# Binder mutations against FliT

A lone cysteine sits among leucines, isoleucines and charged side chains on the helical binding site of FliT, a flagellar protein from Alphaproteobacteria. The binder is a 68-residue minibinder.

Target sequence: MTNETGIGGELQEALGYIQAARHALKQGGEVDLKPLEGKIERFCEALNEVPSEQRESMKKRVIALIDDLDHLAEDLRTQYDELSERLSKMSSHRKVLDAYGNRTPDKK

Starting binder: LLAEVRRNAREIKDPEYRRAYEKLARRVEEFMAGAPPDLRRRFSKVFAMALYILATLSGLKAPPPSAQ

The predicted pose of the binder on its target:
């Protein structure tokens, strides 16, 4: 059985990285997009040399890759929006305190 | 950026690829409109490459992604 090397391997590596990143995000872990950029860039470079028949065989996995990437981006944006919302509420609370002169110790 | 993306989406004939392309393009628009600058920067190259992949596999002659 031949290894899935070359473009199929690059595609699978990118897919696996996205899935691992989405899992880490749900666990509250860190998500590093730099390795993902590299993996997708390698796939893009390899794509230019792929014969038409191999392009068709990758369709299902490519669509899965894009869907997973979209979900990752949505999850990160949503978490950022939720954090920003919470910080905004904290800032509004601080603004109320600042209005009463309870900002920082130097203004008491 | 988005005019070219919308033009490409209309030229994609495979409905599965077109749907994926349009969904991703919409995500890009959302990021440009409201995501934090750091998140936009980190995803901009990834998005450009993903759109390029879909366009290329759909038979379009898209230029390679030109990230800054």
């Amino acid at each position: 059985m031949t290894n899935e090397t070359g473009i199929g391997g690059e595609l699978q590596e990118a897919l696996g990285y996205i899935q691992a990143a989405r899992h880490a995000l749900k666990q509250g872990g860190e998500v590093d997009l730099k390795p993902l950029e590299g993996k997708i860039e390698r796939f893009c470079e390899a794509l230019n040399e792929v014969p038409s028949e191999q392009r068709e065989s990758m369709k299902k996995r490519v669509i899965a890759l894009i869907d997973d990437l979209d979900h990752l981006a949505e999850d990160l944006r949503t978490q950022y929006d939720e954090l920003s919302e919470r910080l905004s509420k904290m800032s509004s609370h601080r603004k109320v305190l600042d209005a009463y002169g309870n900002r920082t110790p130097d203004k008491k | 950026l988005l005019a070219e993306v919308r033009r490409n989406a209309r030229e994609i004939k495979d409905p599965e690829y077109r749907r994926a392309y349009e969904k991703l393009a919409r995500r890009v628009e959302e990021f440009m409109a409201g995501a934090p600058p750091d998140l936009r920067r980190r995803f901009s190259k990834v998005f450009a490459m993903a759109l390029y992949i879909l366009a290329t596999l759909s038979g379009l002659k898209a230029p390679p992604p030109s990230a800054q």

All structures and outcomes here are computed, with none measured by experiment. Each variant is made from, and compared with, the incumbent, the best design so far. Mutations are always in the binder.

## D14E and L24Q

Q: What is the predicted verdict on D14E with L24Q?

A: Detrimental. The binder's loop residue Asp14 forms a salt bridge with target Lys59, which the longer Glu14 loses. In helix 2, Gln24 still touches target Ile66, but offers a polar amide in place of leucine's hydrocarbon. Binder Lys23 also loses its bridge to target Asp70. Either mutation could be responsible.

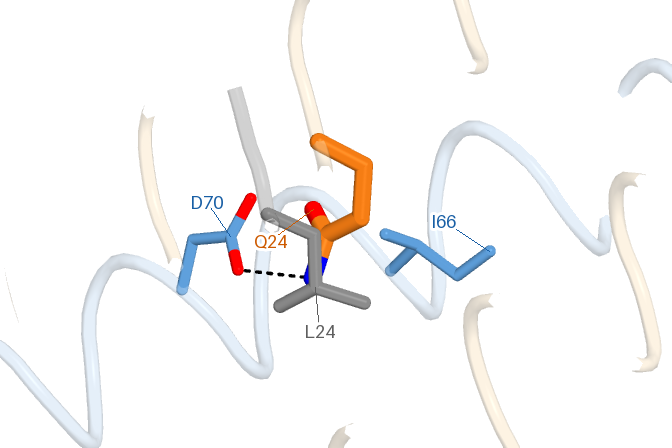
L24Q near target Ile66 and Asp70, with the old side chain gray, the new one orange and target residues blue. These views use one predicted model apiece and draw its polar contacts as dashes; the discussion ignores those that don't recur across predictions.

## E4S and R42Q

Q: Is the binder improved by E4S with R42Q?

A: It appears so in the model, and this variant becomes the incumbent. Position 4, in helix 1, makes no lasting target contact either way. Position 42, in helix 3, only grazes target Leu33 and Glu37 before and after. Binder Leu39 gains contact with target Arg77, but the contacts offer no clear explanation, and neither mutation can be credited alone.

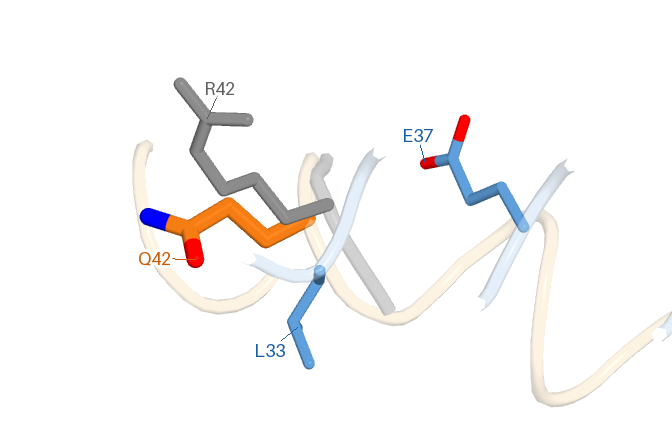
R42Q near target Leu33 and Glu37.

## E16D

Q: Is predicted binding increased, decreased or unchanged by E16D?

A: Essentially unchanged, so the incumbent stays. In helix 2, both Glu16 and Asp16 lie against target Lys59 and form a salt bridge with it. The flexible lysine can presumably reach either acid.

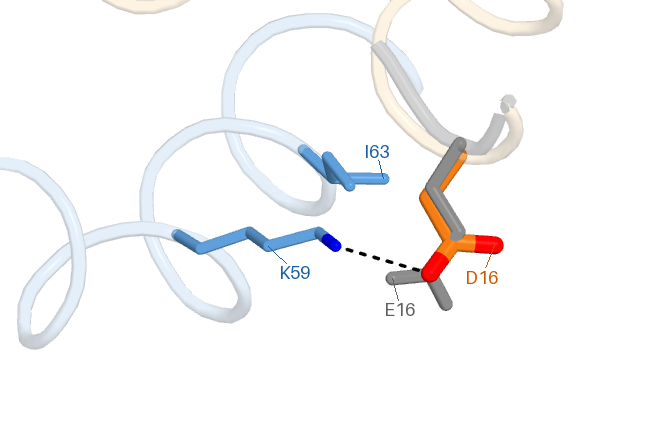
E16D near target Lys59 and Ile63.

## P36G and Y52P

Q: In the model, do P36G and Y52P tighten or loosen the complex?

A: They loosen it greatly, and the binder can no longer be placed reliably. In the incumbent, loop residue Pro36 rests on target Tyr80, while Tyr52 in helix 3 covers target Cys44 and hydrogen-bonds to Asn48. Proline lacks the backbone NH a helix needs, making Y52P a plausible culprit, though glycine may also slacken the loop.

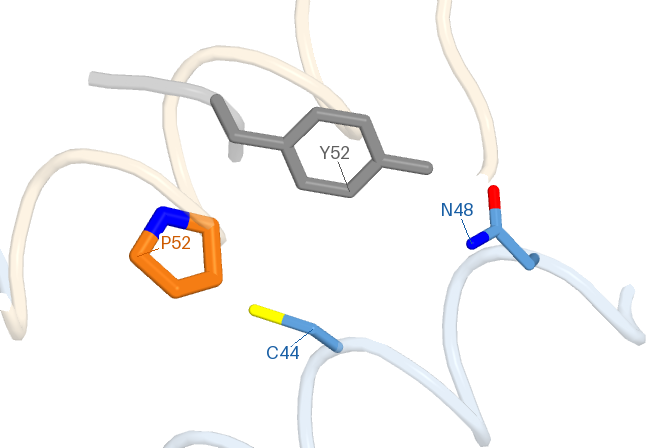
Y52P near target Cys44 and Asn48.

## R27W and L39R

Q: How are R27W and L39R judged together?

A: Strongly detrimental to predicted binding. Arg27 in helix 2 forms salt bridges with target Asp70 and Glu74; uncharged Trp27 merely leans on Glu74 and Arg77. Leu39 in helix 3 nestles against target Leu76, Arg77 and Tyr80; Arg39 abandons them for a bridge to target Glu30. Both the lost charge pairing and the lost nonpolar packing probably matter, but their shares are unknown.

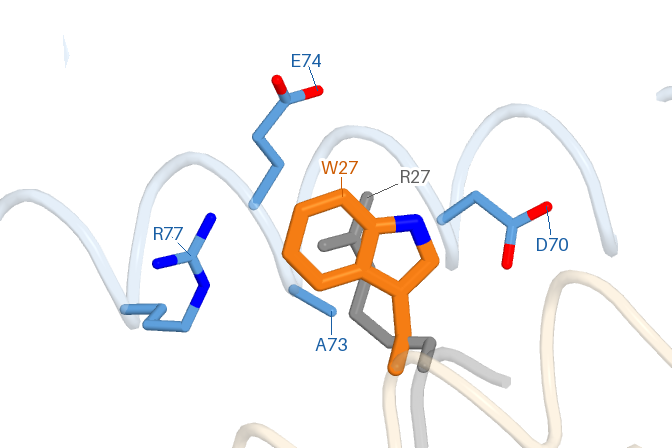
R27W near target Asp70, Ala73, Glu74 and Arg77.

## P36F

Q: Does P36F improve the binder?

A: It appears not; predicted binding hardly changes, and the incumbent stays. The larger Phe36 keeps proline's contact with target Tyr80 and also reaches Arg77 and Asp81. Extra contact from this loop position seems to be worth little.

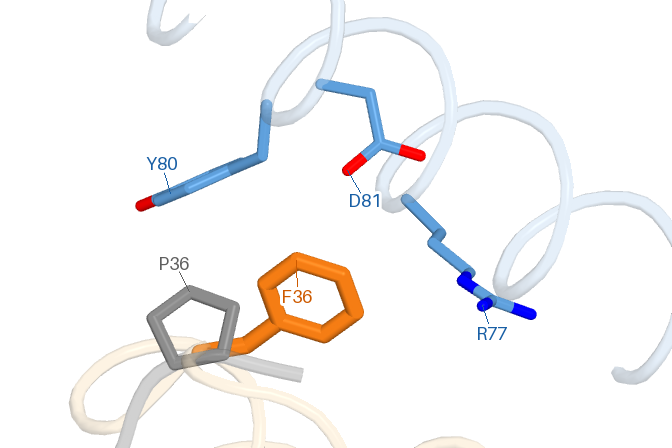
P36F near target Arg77, Tyr80 and Asp81.

## F47S

Q: Does F47S increase predicted binding, decrease it or leave it unchanged?

A: It decreases it. Phe47 in helix 3 covers target Ala73, whereas small, polar Ser47 has no lasting target contact. The binder moves, and its Phe31 also leaves Ala73. Alanine's small side chain probably leaves room that a bulky nonpolar partner fills well.

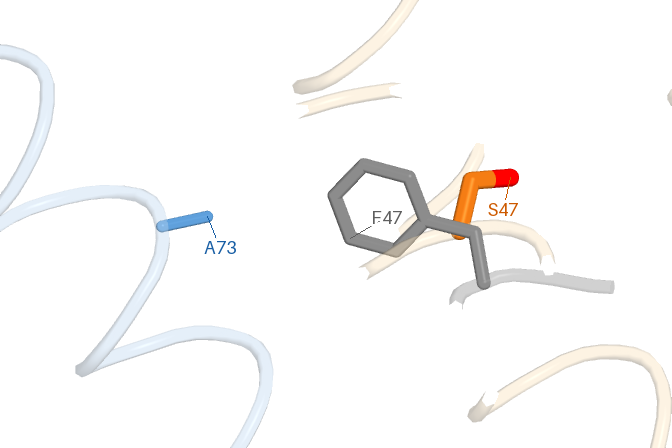
F47S near target Ala73.

## A35E

Q: Does A35E tighten or loosen the modelled complex?

A: It loosens it. Ala35, in the loop before helix 3, only brushes target Arg77. Glu35 forms a salt bridge with that arginine, but binder Phe31 loses contact with it. An exposed ion pair may not repay the packing it displaces.

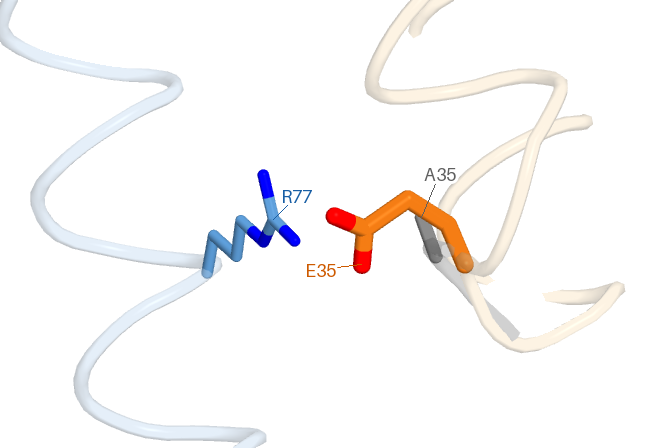
A35E near target Arg77.

## L24Y

Q: What is the computed verdict on L24Y?

A: Detrimental. Tyr24 keeps leucine's contact with target Ile66 and extends to Asp70, while binder Asp14 ends up near the like-charged target Glu56. Together with the earlier glutamine variant, this suggests that a compact nonpolar side chain suits this helix 2 position.

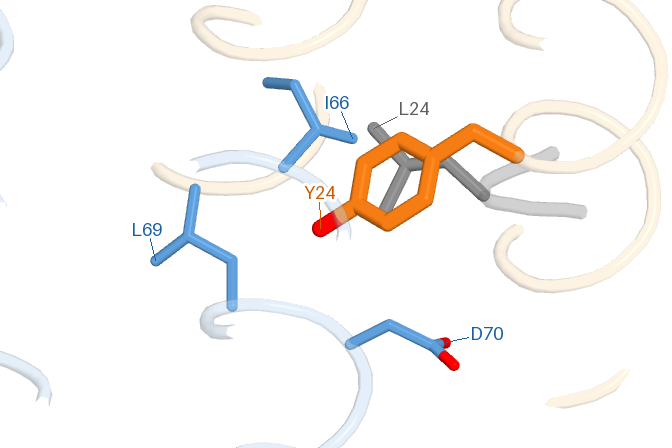
L24Y near target Ile66, Leu69 and Asp70.

## Y17F

Q: Is the binder improved by Y17F?

A: It appears not; predicted binding worsens. Without the hydroxyl, the helix 2 ring still lies against target Lys59 and Ile63. Farther away, binder Leu39 loses target Leu76 and Arg77, and binder Lys45 loses its bridge to target Glu41. The local contacts do not explain these changes.

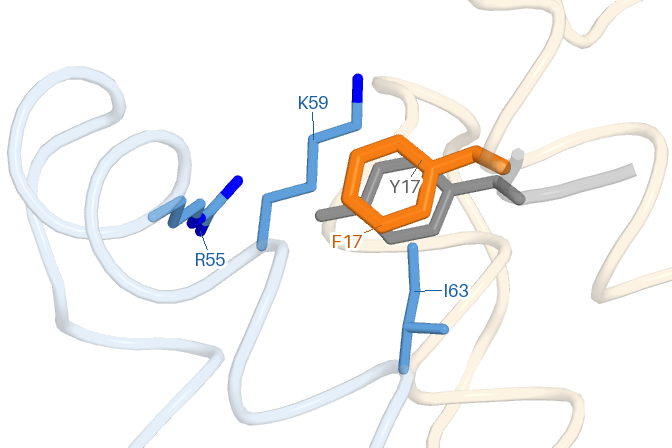
Y17F near target Arg55, Lys59 and Ile63.

## Y17E

Q: Is the predicted effect of Y17E an increase, a decrease or no change?

A: A decrease. Glu17 forms a salt bridge with target Lys59, but loses tyrosine's contact with Ile63 and sits near the negative Glu56. Binder Asp14 and Glu16 both lose their bridges to Lys59, so the new acid seems to compete with them. Since phenylalanine also fares worse, tyrosine's ring and hydroxyl may both matter.

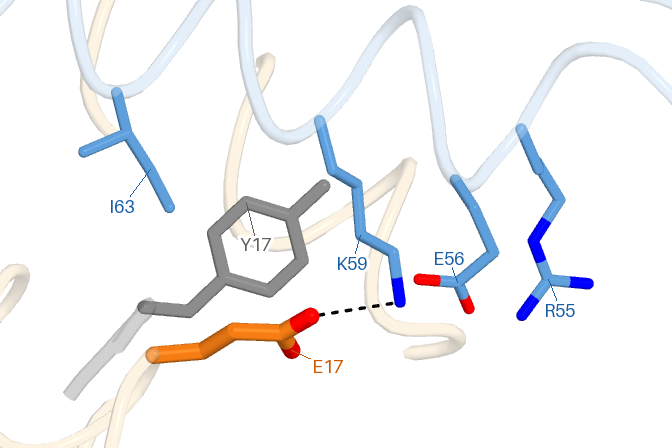
Y17E near target Arg55, Glu56, Lys59 and Ile63.

## M49S

Q: In the model, does M49S tighten or loosen the complex?

A: Neither appreciably, so the incumbent stays. Met49 in helix 3 spreads across target Glu37, Ile40, Glu41 and Cys44, while Ser49 only skims that surface. The contacts do not show why the loss is tolerated, but touching many residues need not make a side chain essential.

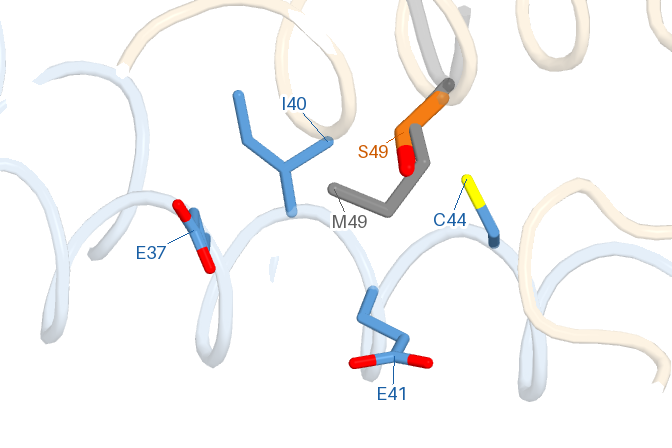
M49S near target Glu37, Ile40, Glu41 and Cys44.

## P36E and P65A

Q: What is the predicted verdict on P36E with P65A?

A: Neutral, and the incumbent stays. Glu36 keeps only a trace of proline's contact with target Tyr80. Position 65, in the binder's tail, has no lasting target contact as either residue. The binder repositions, trading some contacts for others. As with P36F, position 36 looks tolerant.

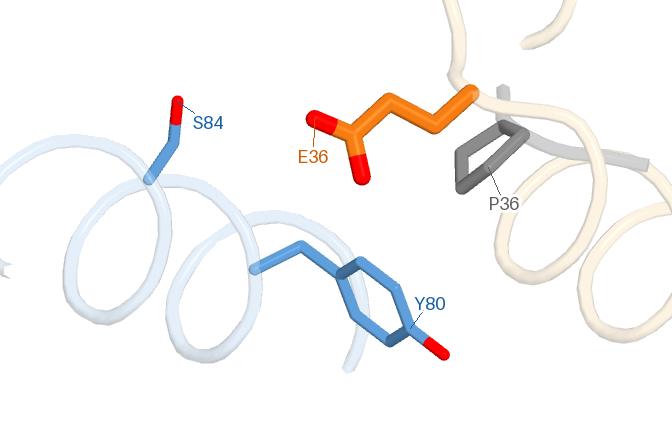
P36E near target Tyr80 and Ser84.

## L54R

Q: Does L54R make a better binder?

A: It appears not; predicted binding worsens sharply. Leu54 in helix 3 sits against target Ile66, while Arg54 finds no stable partner on the target. The binder shifts, and its Phe43, Lys45 and Val46 lose contacts. This nonpolar patch probably cannot accommodate a long, charged side chain.

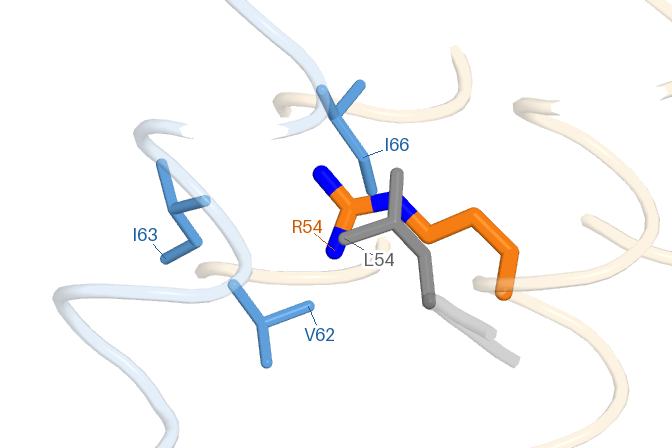
L54R near target Val62, Ile63 and Ile66.

## A35Q

Q: With A35Q, is predicted binding increased, decreased or unchanged?

A: Decreased. Where Ala35 brushes target Arg77, Gln35 reaches Tyr80, and binder Leu39 loses target Leu76 and Arg77. Glutamate and glutamine both gain a contact at a neighbor's expense, which points to size more than charge as the difficulty in this loop.

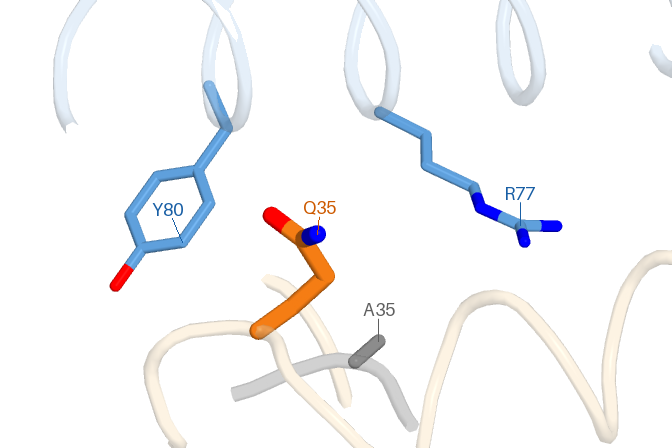
A35Q near target Arg77 and Tyr80.

## A50Q

Q: Does A50Q tighten or loosen the modelled complex?

A: It tightens it greatly, and this variant becomes the incumbent. Ala50 in helix 3 scarcely reaches target Ile66 and Leu69. Gln50 lies against both and hydrogen-bonds to the backbone of Ile66, apparently filling spare room while satisfying its polar tip. The binder resettles: its Tyr17 leaves target Ile63 and hydrogen-bonds to Glu56, its Gln42 meets target Leu76, and its Leu24 leaves Ile66.

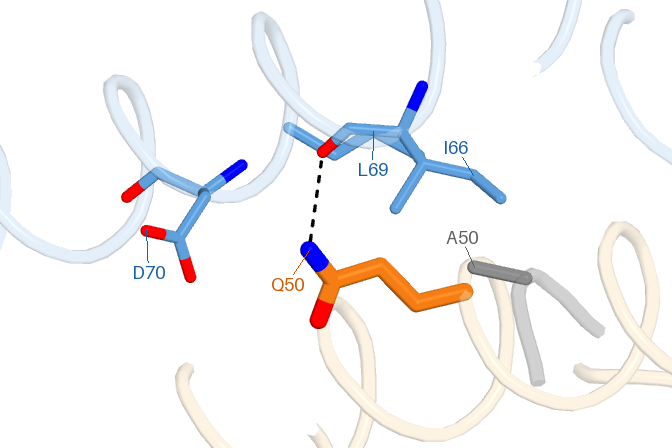
A50Q near target Ile66, Leu69 and Asp70.

## E4S, R42Q and A50Q together

The best design carries these three mutations. It is predicted to bind far better than the starting binder, with a confidently modelled interface.

Final binder: LLASVRRNAREIKDPEYRRAYEKLARRVEEFMAGAPPDLRRQFSKVFAMQLYILATLSGLKAPPPSAQ

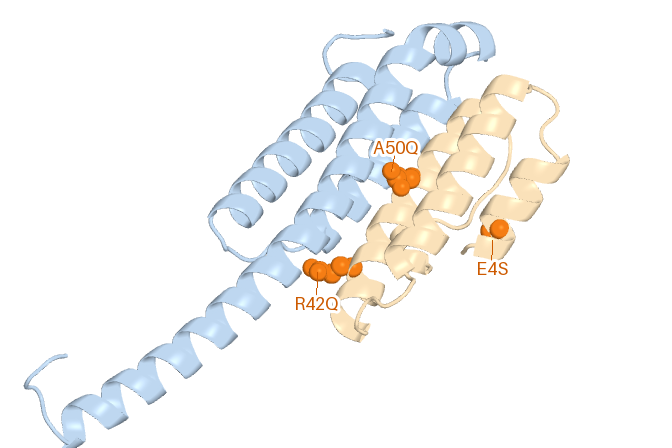
The final complex, with the target pale blue, the binder pale orange and the side chains that differ from the start as orange spheres.

## What FliT wants from a binder

The predictions favor a largely nonpolar helix 3, with leucine at binder position 54 against target Ile66 and a bulky ring at 47 over target Ala73. Between them, they favor glutamine at 50, which combines packing with a backbone hydrogen bond. Tyrosine is preferred at binder position 17, beside target Glu56 and Lys59, and either acid serves at 16. Leucine is preferred at 24, though that evidence predates A50Q.

Paired mutations give less certain support to binder Arg27 facing target Asp70 and Glu74, and to binder Leu39 against target Leu76, Arg77 and Tyr80. Binder positions 36 and 49 appear more forgiving.

The predictions disfavor a positive charge at binder position 54, a small polar residue at 47, longer side chains at 35, another acid at 17 and, probably, proline within helix 3. They favor new contacts that fill spare room, while an added salt bridge can cost more than it brings.